# A nanobody against a Halomonadaceae YceI-like protein

## The starting interface

The starting design was a 118-residue nanobody modelled against the strands of a lipid/polyisoprenoid-binding YceI-like domain-containing protein from Halomonadaceae.

Target: MKKQGWAALMIAGLLPLSVHASSIEGTLEGETYEWFVLNGGQDSSAAYVETGEQMDITIMGFIDPDSRDAREALSMHLRIEDGELVDAQVIQLISSAATPPFYTSEGGSVDVSISHFEQQGRLLHIAGHIQGSMALQNSMDAVQDPDEEIMINVHFDVEAYRAEF

Starting design: QVQLQESGGGLVQAGGSLRLSCAGSGRDPTIKFMAWFRQAPGKEREFVSSILDHRIDVVYRDSVKGRFTIARDNAANAVYLQMNSLKPEDTAVYYCAASESRRNKGYWGQGTQVTVSS

Folding the sequences together gives this model.
């Protein structure tokens, strides 16, 4: 009896190639993407602010693991209150200028779920999933266009540091 | 060293507007976050809004969302807070703060008083 499913599992189990471990991966419009949270020295692109009952997490994932070029970068903001996710915003950037046009969840509909949340001192390990639609915003003053949407389906697994004030 | 100085506070009637400004001076390392906090008499200092160096990631306290707008001028190393539809409960000393990524260290301004009368 051939075990064809086991061969696929063994190939998947042989991927220790995460020397630039991607922090966000999945699809945009069905095409596979990876993004990297950059942690060069003291300058991580994932951070959070903690104020009393509220935690605000900002995550910037870059296409190139060796560059802070914002072209096609994925930006996320997550608000946690009393351990529960209460708000999320996702922006898919297009150009290096990090200005509109870009796609934003403000004019679309995304579901975000958290699968791991662990805080030790200033370090936060958070993982989760984002699925849904994002609408095009053509300029800073423009209303998002609900007829110009893209679909996102990504998993994130990141470490963020608390901003010190 | 970063030194922060706020301006633009004052007295305004409910429903009015104010624009706060905060400019950095001194040695100017790479500032990751710039933020506004406020403290009302007898209360703890509370977060109002923050903005990252690329200006897309903005955060607001729920009670001010839709009424306040934060903006940042990276060339001037400055942050602004446009406050519209002000309410008496917005009365507080407003503080500018900055968080530096290189040393993961925070800096604070002296504060500017905002008073909203009914």
């Amino acid at each position: 009896m051939k075990k064809q499913g086991w061969a696929a599992l063994m190939i998947a189990g042989l991927l220790p190639l995460s020397v630039h471990a991607s922090s966000i991966e999945g699809t945009l419009e069905g095409e596979t993407y990876e993004w990297f949270v950059l942690n060069g020295g003291q300058d991580s692109s994932a951070a959070y602010v903690e104020t009393g009952e509220q935690m605000d997490i900002t995550i910037m994932g870059f296409i190139d693991p060796d560059s802070r070029d914002a072209r096609e970068a994925l930006s996320m903001h997550l608000r946690i209150e009393d351990g529960e996710l209460v708000d999320a915003q996702v922006i898919q950037l297009i150009s290096s200028a990090a200005t509109p046009p870009f796609y934003t969840s403000e004019g679309g509909s995304v579901d975000v779920s958290i699968s791991h949340f662990e805080q030790q001192g200033r370090l936060l390990h958070i993982a989760g999933h984002i699925q849904g639609s994002m609408a095009l915003q053509n300029s800073m003053d423009a209303v998002q266009d609900p007829d110009e949407e893209i679909m996102i389906n990504v998993h994130f697994d990141v470490e963020a540091y608390r901003a010190e004030f | 060293q970063v030194q922060l100085q706020e301006s633009g506070g004052g007295l305004v009637q409910a429903g009015g507007s104010l624009r706060l400004s905060c400019a950095g001076s001194g040695r100017d390392p790479t500032i990751k976050f710039m933020a506004w906090f406020r403290q009302a008499p007898g209360k703890e200092r509370e977060f109002v809004s923050s903005i990252l160096d690329h200006r897309i990631d903005v955060v607001y306290r729920d009670s001010v969302k839709g009424r306040f707008t934060i903006a940042r001028d990276n060339a001037a190393n400055a942050v602004y807070l446009q406050m519209n539809s002000l309410k008496p409960e917005d009365t507080a000393v407003y503080y500018c703060a900055a968080s530096e990524s290189r040393r993961n260290k925070g800096y604070w301004g002296q504060g500017t008083q905002v008073t909203v009368s009914s």

Numbering is sequential along each chain, with no antibody scheme. Binder residues F33, A35, F37, A97, S99 and W108 surrounded target F165. CDR2 lay across target T58, M60 and H77, CDR3 reached target Q42, D43 and R122, and framework D62 and K65 formed salt bridges with target R79 and D87.

All structures were predicted, and all binding changes were computed rather than measured. Each mutant was made from and compared with the template, the best design up to that point.

## CDR2 on the target's strands

After D57P, the binder showed a predicted loss in affinity relative to the template. D57 had rested against target T58 and hydrogen-bonded to S75. Proline cannot make that bond, which may have mattered in this version of the loop, but the mutant could not be placed reliably.

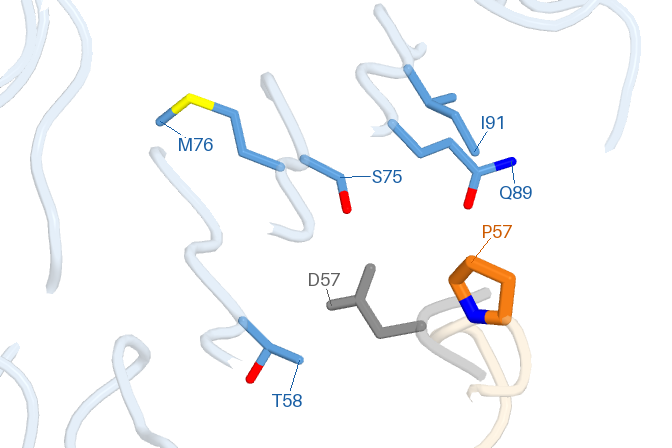
D57P laid onto the template's pose near target T58 and S75, with the old side chain gray, the new one orange and target residues blue. Throughout, dashed lines are the polar contacts of just the one model drawn; the text goes by what most predictions agree on, which may be fewer bonds.

With L52F, the binder was predicted to bind less tightly. L52 had touched target T58, and the mutant's pose was uncertain. An aromatic ring may have been too bulky so close to the strand.

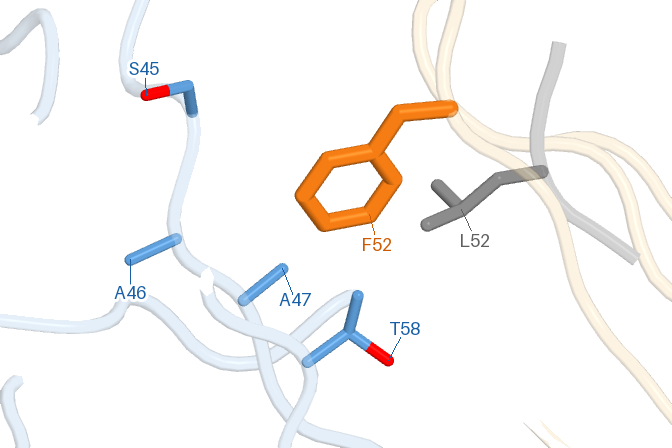
L52F beside target S45, A47 and T58.

The computed outcome of L52P was a large improvement, and this mutant became the template. Proline gave up leucine's steady contact with target T58, but binder F33 now reached T58, while binder D57 hydrogen-bonded to it and leaned on target H77. The smaller, more rigid residue probably let its neighbours settle closer.

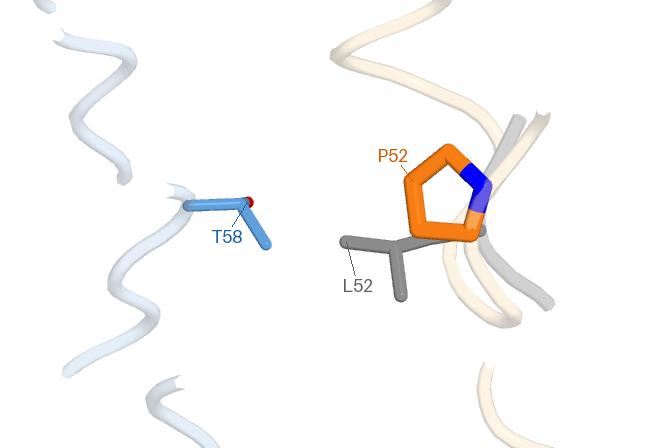
L52P beside target T58.

After I56V, predicted affinity was about level with the template, so I56 stayed. Isoleucine had grazed target M60, S75, I91, L93 and A98, whereas valine settled against L93. That gain may have been offset as target T58 lost its contact with binder F33 and its hydrogen bond with binder D57.

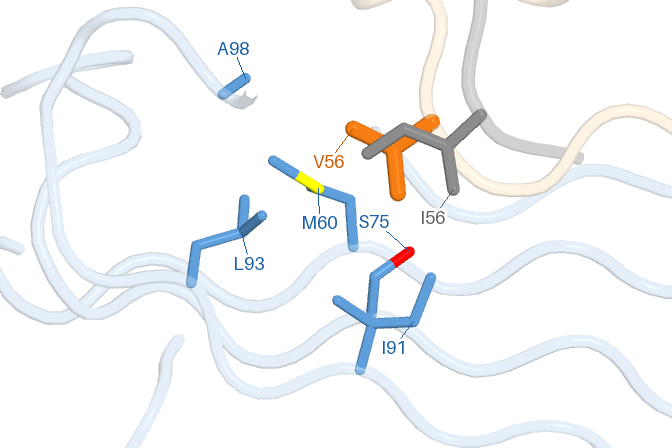
I56V among target M60, I91, L93 and A98.

## CDR1 and the surroundings of target F165

With F33Y, the binder was expected to hold the target less tightly. Tyrosine kept the contacts with target A47, A163 and F165 but lost V49 and T58, and binder D57 lost its hydrogen bond to T58. The added hydroxyl seemed a poor match for this mostly nonpolar patch.

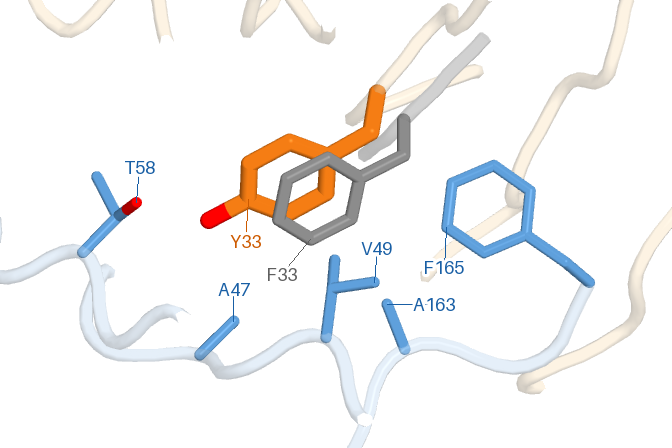
F33Y among target A47, V49, T58, A163 and F165.

The modelled result of combining A35Y, H54Y and S99Y was a large loss. A35 and S99 had flanked target F165, with S99 also bonding to the target's E164 backbone, and H54 had lain against target M60. The tyrosines may have crowded F165, but no dependable pose emerged and no single swap could be blamed.

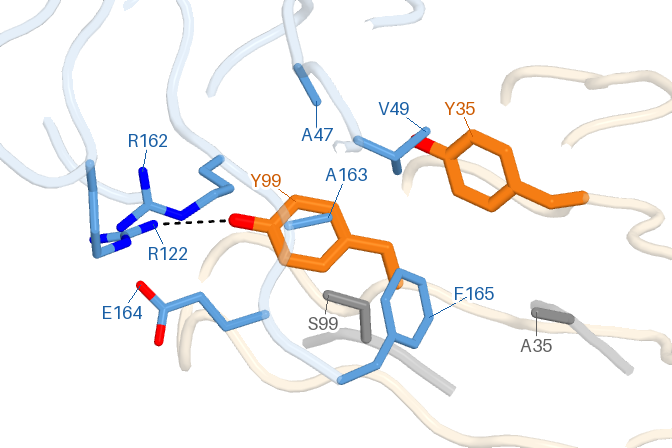
S99Y and A35Y near target A163, E164 and F165.

After I31L, computed affinity roughly matched the template's, and the swap was not kept. Neither side chain held a steady contact with the target, which probably explained the tolerance. A new contact between binder N104 and target Q42 brought no evident benefit.

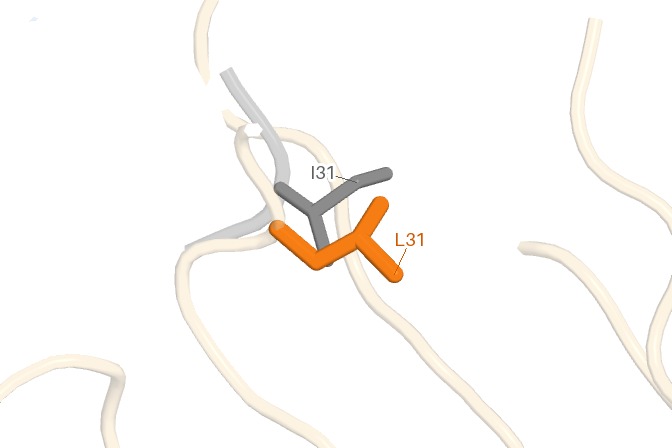
I31L, with no target residue close enough to draw.

## CDR3 and CDR2 across the binding face

With S101L, the binder was predicted to bind more tightly, and the swap entered the template. Serine had hydrogen-bonded to target D43. Leucine instead lay against target A47, Y161 and A163, and its backbone bonded to R122. Covering this hydrophobic patch apparently outweighed losing the serine bond and binder N104's packing against target R122 and E164. Binder K32 also no longer sat near the like charge of target R68.

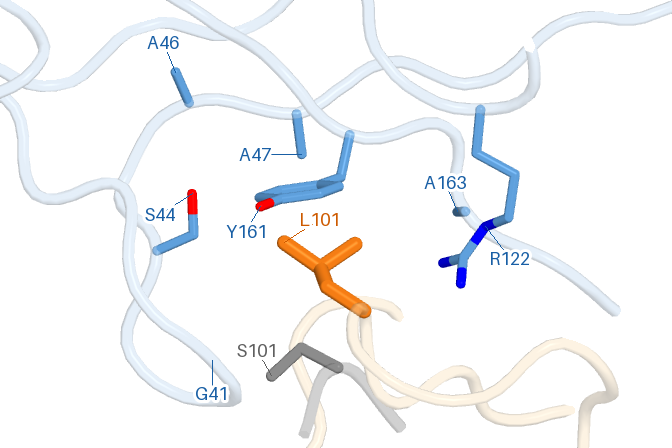
S101L among target A47, R122, Y161 and A163.

The predicted effect of H54Y, I56V and G106P together was a large loss. Y54 kept target M60, added F62 and traded a hydrogen bond with T58 for one with R68. Position 56 shifted from target L93 to A98, and P106 pressed on target E164 and F165, which glycine had only brushed. Meanwhile binder W108 lost F165, and target T58 lost its contact with binder F33 and its bond with binder D57. The new contacts may have displaced more useful ones, though the swaps' effects could not be separated.

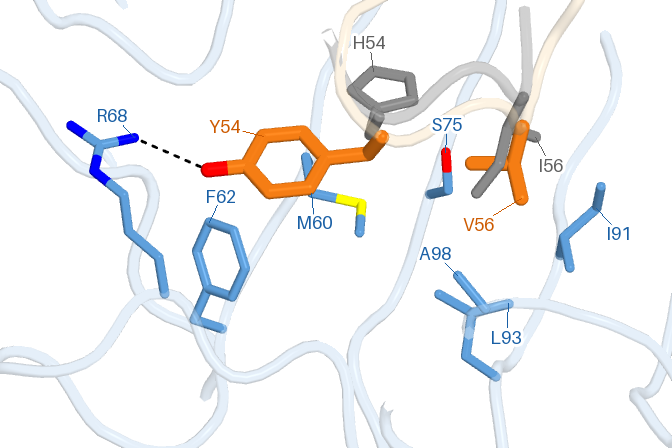
H54Y and I56V near target M60, F62, R68, L93 and A98.

After A97F, modelled affinity fell far below the template's. Alanine's methyl group had sat against target F165, where a rigid ring probably lacked room. The mutant gave no trustworthy pose to confirm this.

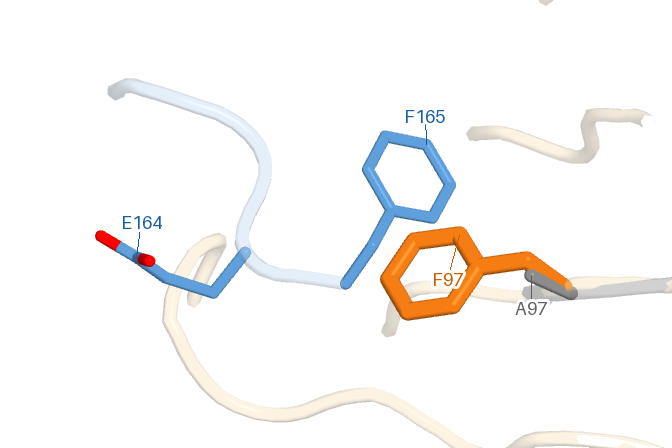
A97F laid onto the template's pose beside target E164 and F165.

With S99K, K105H and G106D, the binder was expected to bind far less tightly. S99 had bonded to the target's E164 backbone and touched F165, while K105 and G106 had only skimmed that segment. The mutant's placement was unresolved. Lysine might have crowded the site, or aspartate might have repelled E164, but neither was tested alone.

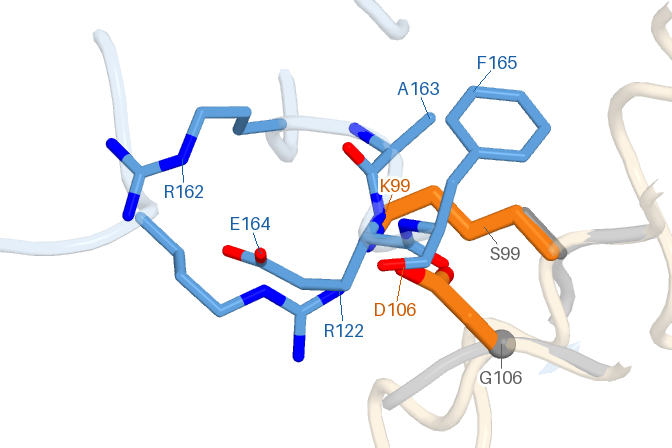
S99K and G106D laid onto the template's pose near target R122, E164 and F165.

The computed outcome of T30S, D57P and N104G was an improvement, and all three were carried forward. Position 30 let go of target Q42, and position 104 lost a hydrogen bond to target R122. P57 stayed against target T58 and H77 without aspartate's bond to T58. Elsewhere, binder K32 traded target A47 for a salt bridge with D43, binder F47 moved from target T51 to V49, binder H54 gained target F62, and binder F33 lost T58.

D57P alone had hurt the starting design, so its effect may have depended on P52, or the accompanying swaps may have compensated for it.

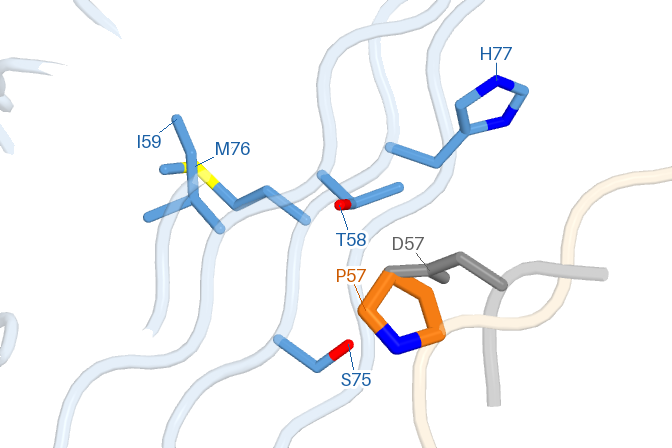
D57P beside target T58, M76 and H77.

After P57L, the binder showed a large drop in predicted affinity. Leucine left target T58, kept H77 and reached S75, M76, Q89 and I91. However, binder F33 lost target V49 and A163, and binder H54 lost target F62. The longer, more flexible residue seemed to gain local contacts by unseating other parts of the interface.

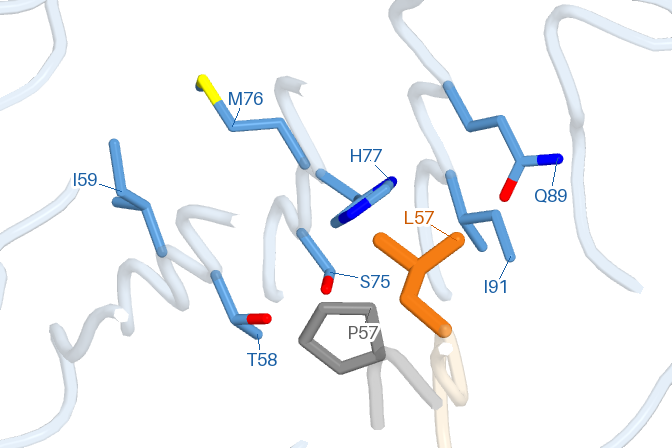
P57L among target T58, S75, H77, Q89 and I91.

## CDR3 beside target F165 and R122

With A97L, the binder was predicted to bind about as tightly, and the template kept alanine. Leucine touched target A163 and E164 instead of F165, which also lost binder A35 and F37. In exchange, F37 reached target V49, binder L101 reached target S44, and binder S99 moved its hydrogen bond from the target's E164 backbone to A163. The site apparently could rearrange around leucine more readily than around phenylalanine.

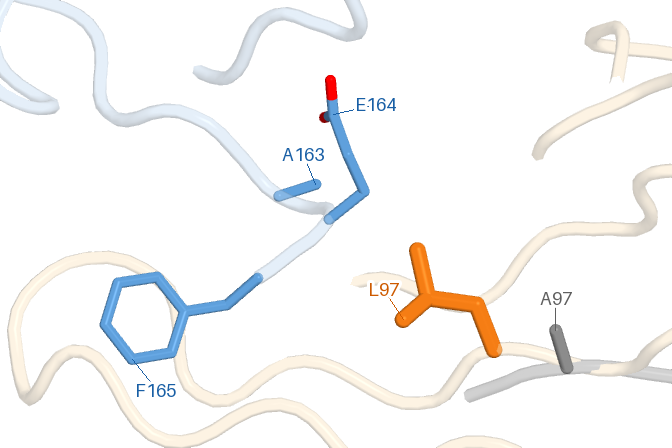
A97L beside target A163, E164 and F165.

The modelled effect of G106Y on binding was a loss. Tyrosine lay against target E164 and F165, which glycine had hardly reached, so the contacts did not explain the result. Glycine's backbone freedom may have mattered.

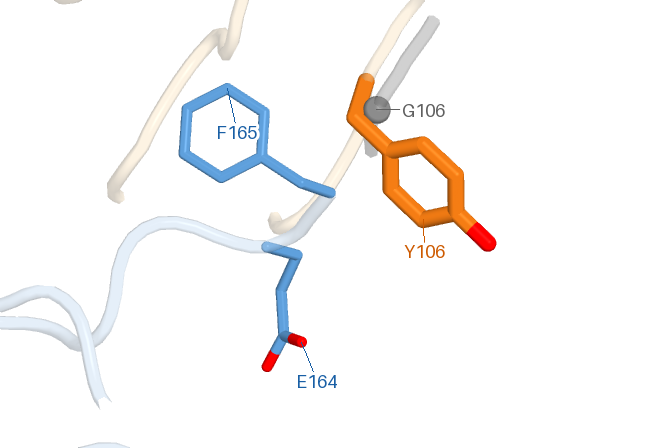
G106Y beside target E164 and F165.

After R103T, the binder showed a predicted gain in affinity, and the swap was kept. Both side chains only grazed target R122. Binder L101 gained packing and a backbone hydrogen bond with target D43, and binder R102 reached target N39, while binder K32 lost its salt bridge to D43 and binder I56 lost target I91. Removing a positive charge near R122 may have helped CDR3 settle.

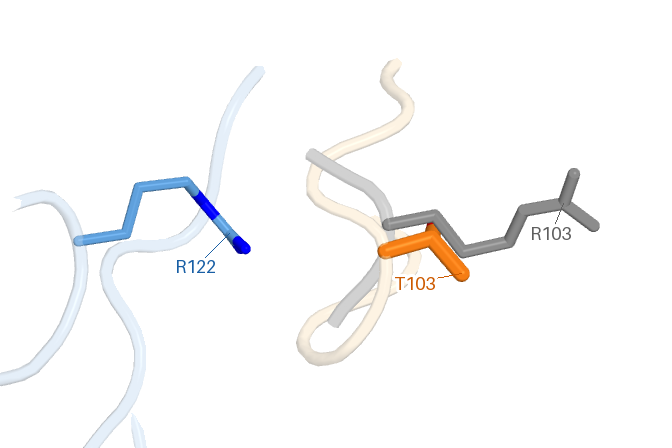
R103T beside target R122.

## The whole interface

The best design carried T30S, L52P, D57P, S101L, R103T and N104G. It was predicted to bind far better than the start, with a confidently modelled interface.

Final design: QVQLQESGGGLVQAGGSLRLSCAGSGRDPSIKFMAWFRQAPGKEREFVSSIPDHRIPVVYRDSVKGRFTIARDNAANAVYLQMNSLKPEDTAVYYCAASELRTGKGYWGQGTQVTVSS

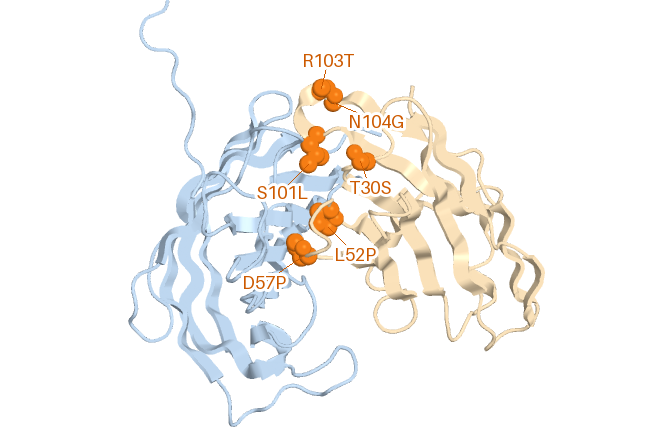
The final complex, with the target pale blue, the binder pale orange and side chains that differ from the start as orange spheres.

The predictions favored enclosing target F165 with the binder's aromatic F33, F37 and W108 and its small A35, A97 and S99. In CDR3, they favored hydrophobic L101 against target A47, Y161 and A163, and neutral threonine over arginine at 103. Between these, R102 formed a salt bridge with target D43 and bonded to the neighbouring loop backbone.

In CDR2, the favored design had compact prolines at 52 and 57, although only P52 showed a benefit alone. Binder H54 covered target M60 and F62, binder I56 met the nonpolar target L93 and A98, and framework D62 paired with target R79.

The predictions disfavored aromatic rings at binder positions 52, 97 and 106, a hydroxyl on F33 and leucine at 57. Every combination that enlarged S99 also fared badly. Extra contacts at a swapped residue were a poor guide by themselves, since predicted gains and losses often came with shifts elsewhere in the interface.